Designing a minibinder against ribonuclease VapC

Our target is ribonuclease VapC from Acidobacteriota: MKSSLFPDVNVWLALTHNRHIHHRIAAEWFQQSDGPLFFCRFTQLGLLRLLTNEQVMGVDVLGQRAAWQAYHRWFQDERIEFHREPESPEFEQRFQELSSKASPSPKLWADAYIAAFAKTAGMTLVTFDRAFQAMTSVRATVLSADGPS

We start from this 68-residue minibinder: RRFFRYYPPDSPDYRFYLRFRRFLKGHGSFTKRQRRELFLDYVFSGQQLERDPEAAFREFDEILRRFA

Predicted structure:
């Protein structure tokens, strides 16, 4: 059975930007993966922002039109689809549960959103960040130099 | 399902896509892995299309020669 795959923003960036430090790791996974791969609005916006950010891309930074074309070019691979945000009440409930902490944690908002999206849509999150392994309620594949885990 | 494209037929993006597709059709024996590897090269090379379409095509043609 093929899993529906949900790469986070940084995995999409690593795939899109050949000089990214994790490009080779992401590319190896991409070449071997069999499931459909999904963008959502959050990862679309995230990728577009990063591709147009000179601090991220350096000399390879894209203009706005080029970033859009880079995003659209991905959809020439028939495995790649767009998934709208889940409309069920469970999505916001899961997002709130995964982001609930007593102390401030600004980084957690994005991680909790992506995890809640993947869980509610029945997808496997694909990421470089091992922190997602601690989120026992979401399936995650963590990419590293030693291969996916 | 596919909502991926708005490529006018006279655009560099559409011509670049056709170049990629014609190459794949000429090499039907490529494995899934090989096609996906080339697709990543297509995505990367296409990023130059807005700034310098001639360079994008030239560099992609060089990649295609090495791939064949």
């Amino acid at each position: 059975m093929k899993s529906s795959l949900f790469p986070d923003v940084n995995v999409w960036l690593a795939l899109t930007h050949n000089r990214h430090i994790h490009h080779r790791i992401a590319a190896e996974w991409f070449q071997q993966s069999d499931g459909p791969l999904f963008f959502c609005r959050f990862t679309q916006l995230g990728l577009l922002r990063l591709l147009t950010n000179e601090q991220v891309m350096g000399v390879d930074v894209l203009g706005q039109r080029a970033a859009w074309q880079a995003y659209h070019r991905w959809f020439q691979d028939e495995r790649i689809e767009f998934h709208r945000e889940p409309e069920s009440p469970e999505f916001e409930q899961r997002f709130q549960e995964l982001s609930s902490k007593a102390s401030p944690s600004p980084k957690l908002w994005a991680d909790a959103y992506i995890a809640a999206f993947a869980k509610t849509a029945g997808m496997t999150l694909v990421t470089f960040d091992r922190a997602f392994q601690a989120m026992t309620s979401v399936r995650a594949t963590v990419l590293s130099a030693d291969g996916p885990s | 399902r596919r909502f991926f494209r708005y490529y006018p037929p006279d655009s560099p993006d559409y011509r670049f896509y056709l170049r990629f597709r014609r190459f794949l059709k000429g090499h039907g024996s490529f494995t899934k892995r090989q096609r996906r590897e080339l697709f990543l090269d297509y995505v990367f090379s296409g990023q130059q299309l807005e700034r310098d379409p001639e360079a994008a095509f030239r560099e992609f043609d060089e990649i295609l020669r090495r791939f064949a």

Every structure and binding outcome here is a computational prediction, and none comes from an experiment.

We begin with D13->E and F44->L in the binder, and predicted affinity increases. In the binder's third helix, F44 touches the target's N18, whereas leucine reaches T16 and H23 as well. In the second helix, E13 stays against the target's Q69 but lacks the aspartate's salt bridge to R73 in this model. The binder's Y7 and Y17 also gain hydrogen bonds to the target's H72 and Q76. We cannot divide the credit, and this mutant becomes our reference, the best design so far, on which further mutations are made.

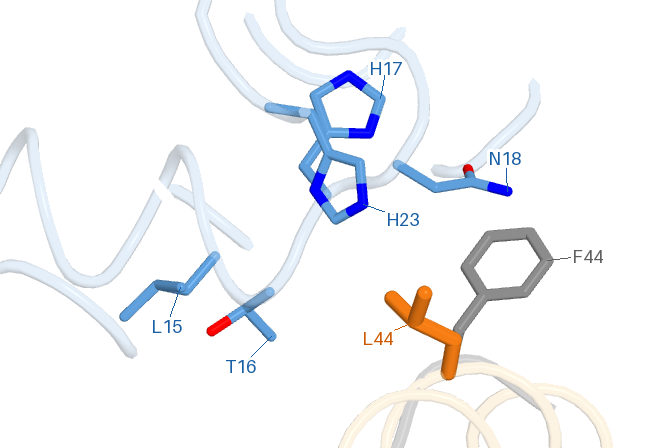
F44->L near the target's T16, N18 and H23, with the old side chain in gray, the new one in orange and target residues in blue. These views use one predicted model apiece and draw its polar contacts as dashes; the description keeps to bonds found in a majority of the models.

Next come R36->F and G46->A, both in the third helix, and the result is a large predicted loss. R36 forms a salt bridge with the target's D34 and hydrogen bonds to the backbone of Q31 and S33, none of which phenylalanine can supply. Alanine touches the target's R73, but the glycine's backbone hydrogen bond to it disappears. Either polar loss could matter, and we keep the reference.

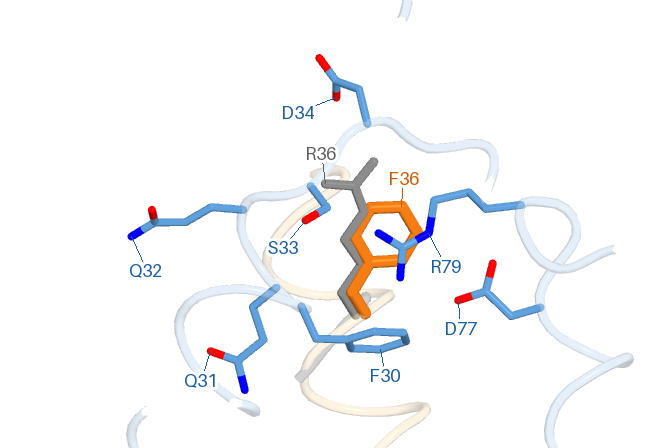
R36->F beside the target's Q31, S33, D34 and R79.

Now take Y17->R, G26->E, F39->S and R51->K together. This mutant is predicted to bind more tightly. In the third helix, F39 lies against the target's F30, W74, Q76 and D77. Serine keeps only F30 and D77 but hydrogen-bonds to the latter, so a small hydroxyl may suit this acidic neighbor better than a ring. R17 touches the target's Q76 without the tyrosine's hydrogen bond, K51 gives up a bond to the target's V61 backbone, and position 26 has no lasting contact either way. The binder's R33 gains a hydrogen bond to the target's Q31. All four mutations enter the reference.

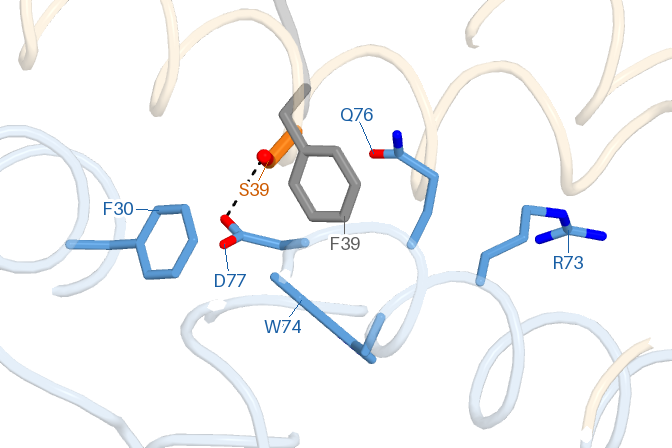
F39->S among the target's F30, W74, Q76 and D77.

With F20->N and L40->I, predicted affinity is essentially unchanged. In the second helix, asparagine replaces the ring's contact with the target's Q76 by a hydrogen bond. In the third, isoleucine trades the target's H23 for Q31 while still covering A27, F30 and W74, a hydrophobic patch that seems to accept either isomer. We keep neither mutation.

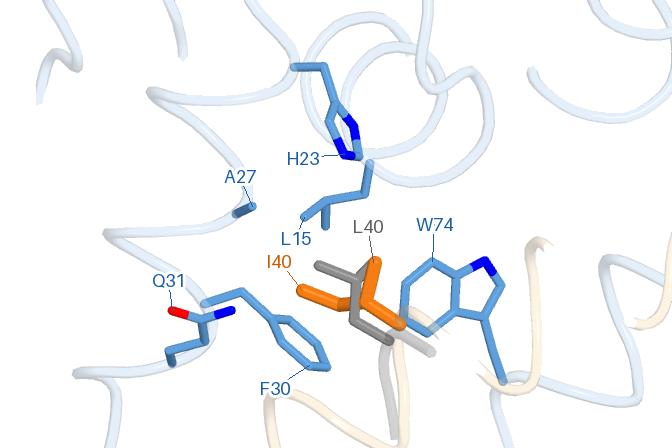
L40->I facing the target's H23, A27, F30, Q31 and W74.

Pairing L40->I with Q47->N gives a predicted gain. Isoleucine again covers the target's A27, F30 and W74. Two turns along the helix, asparagine preserves the glutamine's hydrogen bond to the target's T16 backbone, adds one to R73 and touches L62. Since L40->I brings no gain in the previous pairing, the shorter amide linking T16 and R73 is a plausible explanation, though we never see it alone. Both mutations join the reference.

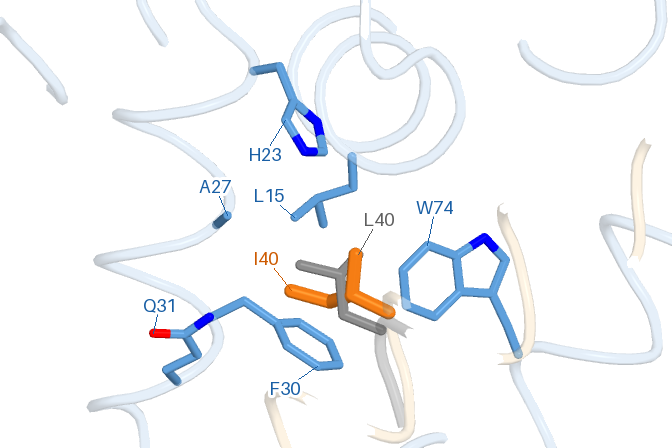
L40->I against the target's A27, F30 and W74.

We then try F16->Y with G46->A, and predicted affinity decreases sharply. Either ring at position 16, in the second helix, rests against the target's R73. Alanine adds contacts with the target's Q69 and A70, but R73 changes hydrogen-bond partners, leaving the binder's V43, G46 and N47 for Y42 and S45. N47 also loses its bond to the target's T16. Even a methyl group here may be enough to upset the network. The reference stands.

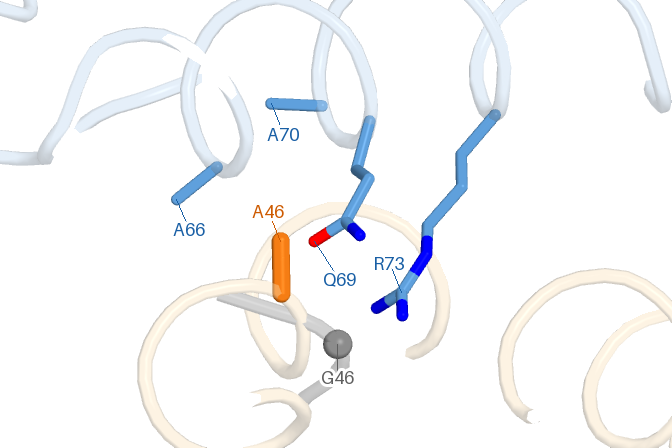
G46->A next to the target's Q69, A70 and R73.

Two loop mutations, R1->F and Y7->G, leave predicted binding about where it is. Position 1 lets go of the target's F75, and glycine loses the tyrosine's contacts with Q69 and H72, including the hydrogen bond to H72. Meanwhile the binder's R5 reaches H72, and its R35 bonds to the target's Q76 backbone. The loop contacts appear dispensable or replaceable, and neither mutation is adopted.

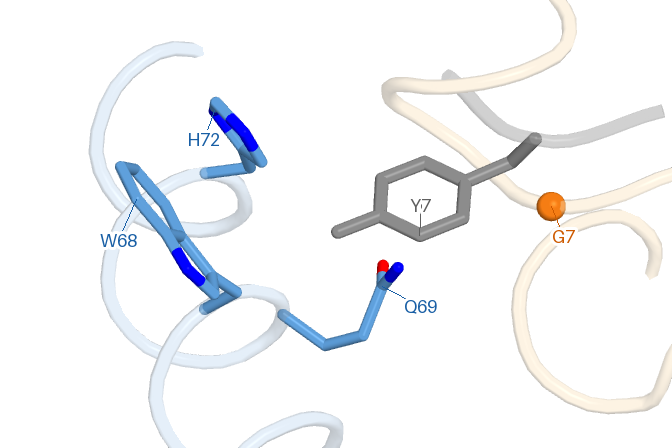
Y7->G near the target's W68, Q69 and H72.

Combining I40->L with D41->Q also makes no appreciable difference to predicted affinity. Leucine covers the same hydrophobic patch and regains the target's H23, while neighboring position 41 makes no lasting contact with either side chain. Leucine and isoleucine again look interchangeable, and the reference keeps I40 and D41.

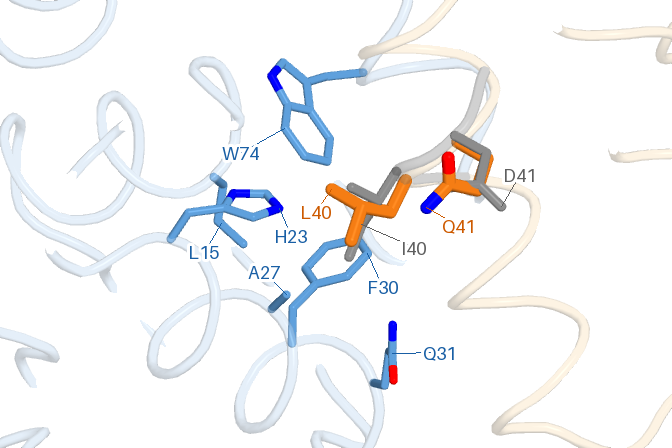
I40->L and D41->Q, with the target's H23, A27, F30 and W74.

Our next mutant carries S39->K, I40->K, Y42->I and E50->D, all in the third helix, and is predicted to bind far more weakly. It cannot be placed reliably on the target, so we have no new contacts to read. In the reference, I40 covers hydrophobic residues, where a lysine's charge would probably be costly. S39 bonds to the target's D77, Y42 lies against R73 and Q76, and E50 forms a salt bridge with R65. Any of these could suffer, and we discard the set.

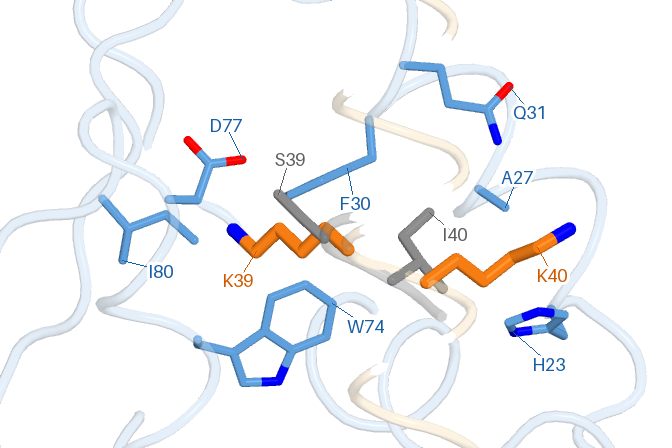
I40->K and S39->K near the target's F30, W74 and D77, with the mutant laid onto the reference's pose.

Now consider F20->Y, S39->F, V43->I and L44->M, which together bring a large predicted loss. Y20 no longer holds the target's Q76. F39 recovers contact with the target's W74 and Q76 but sacrifices the hydrogen bond to D77. I43 adds the target's T16, while M44 exchanges T16 and H17 for H23. The binder's F16 and I40 also lose the target's R73 and A27, respectively. Added bulk may spoil the overall fit, and none of this goes forward.

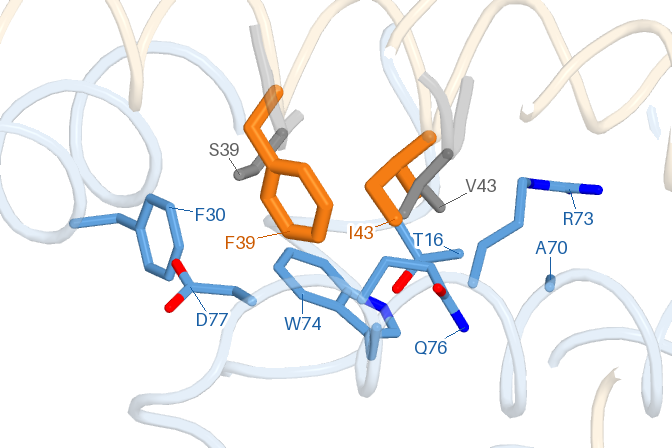
S39->F and V43->I among the target's T16, F30, R73, W74 and D77.

When two tyrosines change, Y7->F and Y42->I, predicted affinity decreases steeply. F7 stays against the target's Q69 and H72 but has no hydroxyl to bond with H72. I42 only grazes the target's R73 and Q76, where the tyrosine makes steady contact. Because an earlier mutant tolerates losing the whole Y7 side chain, we might suspect position 42, where isoleucine lacks the ring's reach. Both tyrosines stay.

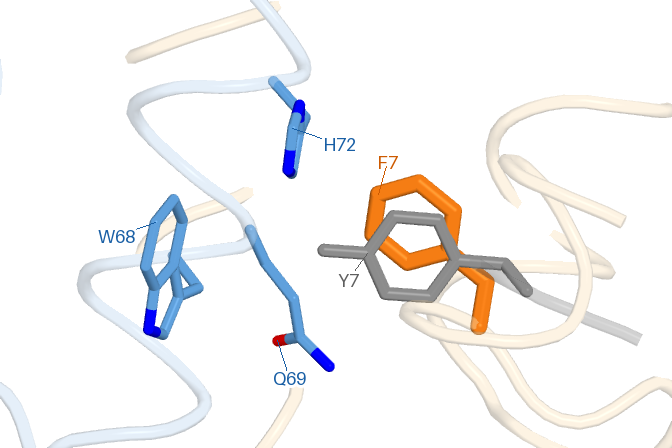
Y7->F beside the target's Q69 and H72.

With N47->S and E50->K, the binder is predicted to bind much more weakly, and it sits differently on the target. In the reference, N47 links the target's T16 and R73, while E50 pairs with R65 and bonds to Q69. Now S47 bonds to the target's R79, and K50 pairs with D34. Reversing the charge beside R65 and shortening residue 47 plausibly undermine the original placement. We retain the reference.

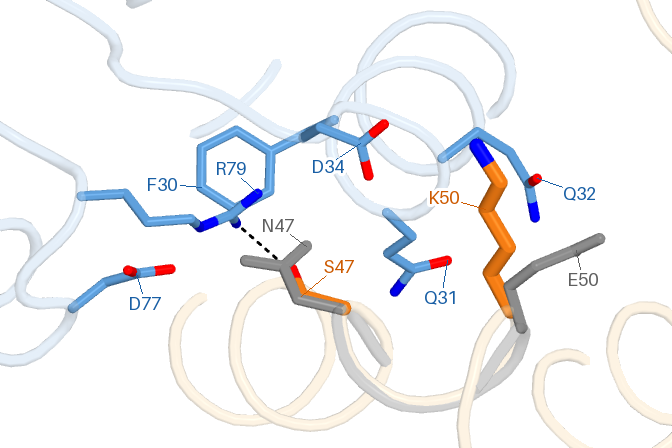
N47->S and E50->K near the target's D34 and R79, with the old binder laid onto the new pose.

For F20->L with L44->F, predicted affinity holds roughly steady. Leucine at position 20 maintains contact with the target's Q76. Phenylalanine at 44 keeps the target's N18 and trades T16 and H17 for H23, while the binder's V43 picks up T16. Both positions seem to have some latitude, which cautions against crediting our first gain to L44 alone. The reference is unchanged.

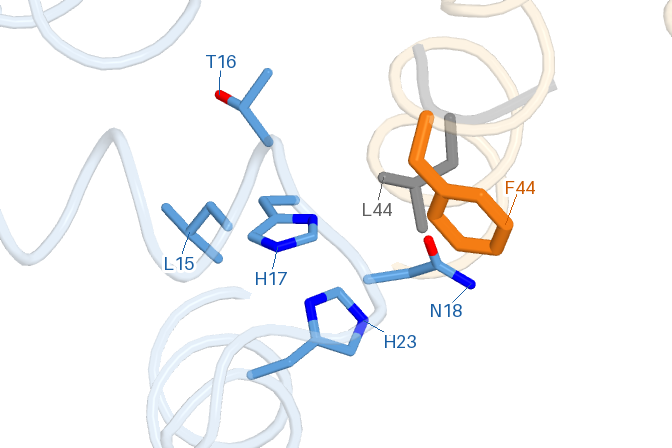
L44->F by the target's T16, H17, N18 and H23.

The pair S39->Q and G46->S produces a predicted loss. Glutamine bonds to the target's Q76 and the R73 backbone instead of D77. Serine at 46 behaves much like alanine, touching the target's Q69, A70 and R73 while the backbone hydrogen bonds from binder positions 43 and 46 to R73 vanish. The binder's N47 again loses its bond to the target's T16. This recurring pattern suggests that glycine fits best, and we drop both mutations.

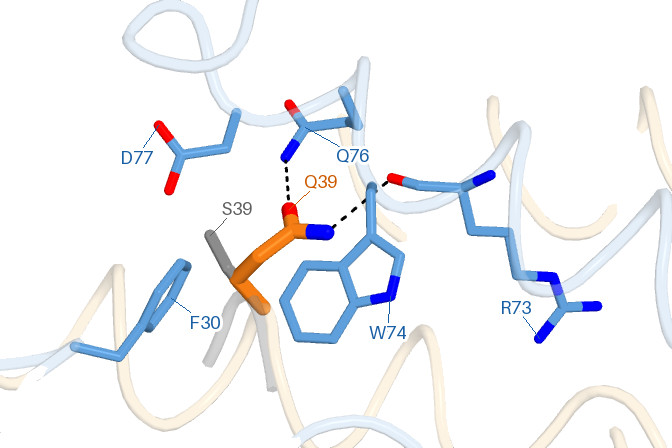
S39->Q among the target's R73, W74, Q76 and D77.

We turn to Y6->F, F16->L, R17->E and E37->D, and predicted affinity decreases greatly. F6, in the first helix, still touches the target's H72, E17 still touches Q76, and D37 adds a hydrogen bond to Q31. The losses center on the target's R73, which parts from both residue 16 and the binder's E13, its salt-bridge partner in the current reference. New polar contacts elsewhere apparently do not compensate, so these mutations are set aside.

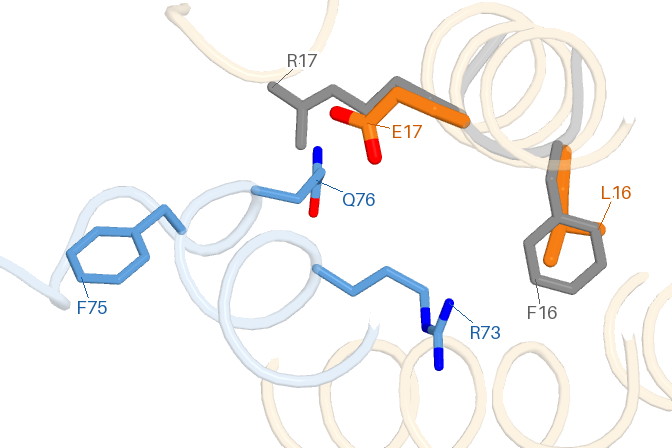
R17->E and F16->L opposite the target's R73, F75 and Q76.

A mutant with E13->R and L44->I is predicted to bind far more weakly. Arginine keeps the target's Q69 but loses the salt bridge to R73, putting a positive charge near another. I44 shifts from the target's T16 and H17 to H23, keeping N18, and the binder's Y6 and Y7 lose contacts around the target's H72 and Q69. Phenylalanine at 44 makes the same shift with little effect, so the charge reversal is the likelier cause. Neither mutation is kept.

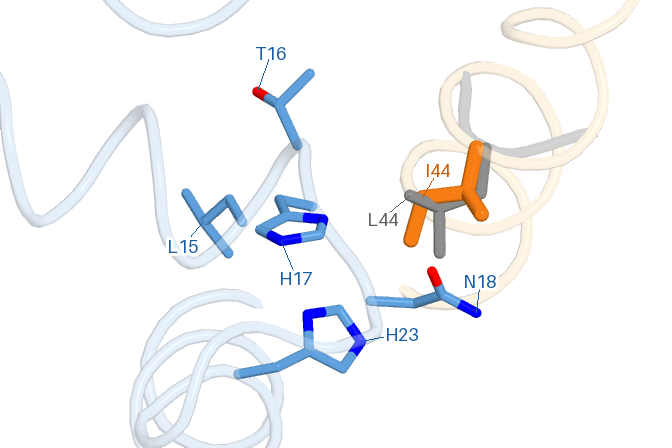
L44->I near the target's T16, H17, N18 and H23.

With R17->L and I40->M, predicted affinity decreases. L17 scarcely reaches the target's Q76, while methionine covers the usual hydrophobic patch and adds Q31. Nearby, the binder's F16 loses the target's R73, and its R36 loses F30. Looser packing may explain the result, though we cannot say which mutation causes it. We stay with the reference.

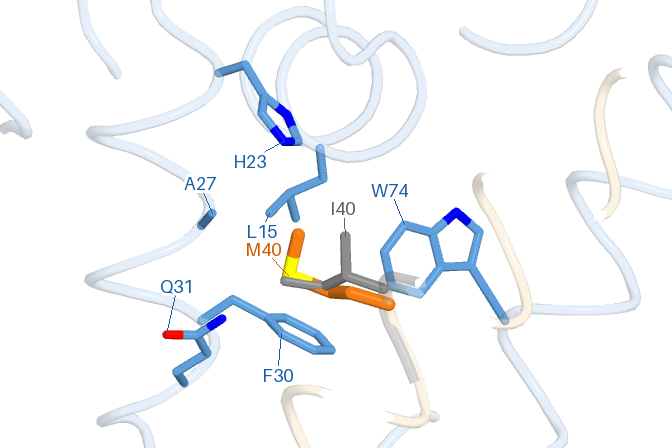
I40->M facing the target's A27, F30, Q31 and W74.

The best design overall therefore carries D13->E, Y17->R, G26->E, F39->S, L40->I, F44->L, Q47->N and R51->K, and it is predicted to bind far more tightly than the starting binder, with a confidently modelled interface.

Here is its sequence: RRFFRYYPPDSPEYRFRLRFRRFLKEHGSFTKRQRRELSIDYVLSGNQLEKDPEAAFREFDEILRRFA

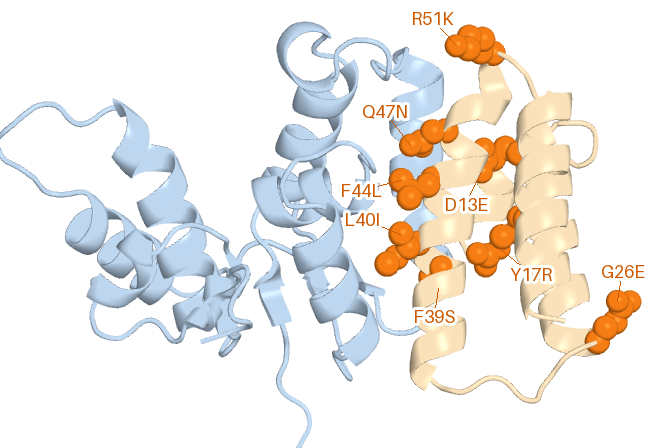
The final complex, with the target in pale blue, the binder in pale orange and side chains that differ from the start as orange spheres.

So what does this target want? Remembering that the mutations always come in groups, we can say the predictions favor a binder that surrounds the target's R73. That means an acidic residue at binder position 13, aromatic rings at 16 and 42, backbone hydrogen bonds from V43 and G46, and an asparagine at 47 that also reaches the target's T16. Along the third helix, they favor arginine at 36 for the target's D34, serine at 39 for D77, isoleucine or leucine at 40 for A27, F30 and W74, and glutamate at 50 for R65.

Binder positions 1, 20 and 41 look more forgiving, and 44 accepts leucine or phenylalanine. The predictions argue against replacing G46, adding bulk at 39, putting a charge at 40, reversing the charges at 13 or 50, or removing the rings at 16 and 42. On this surface, they favor preserving the hydrogen bonds and salt bridges around R73 over simply touching more of the target.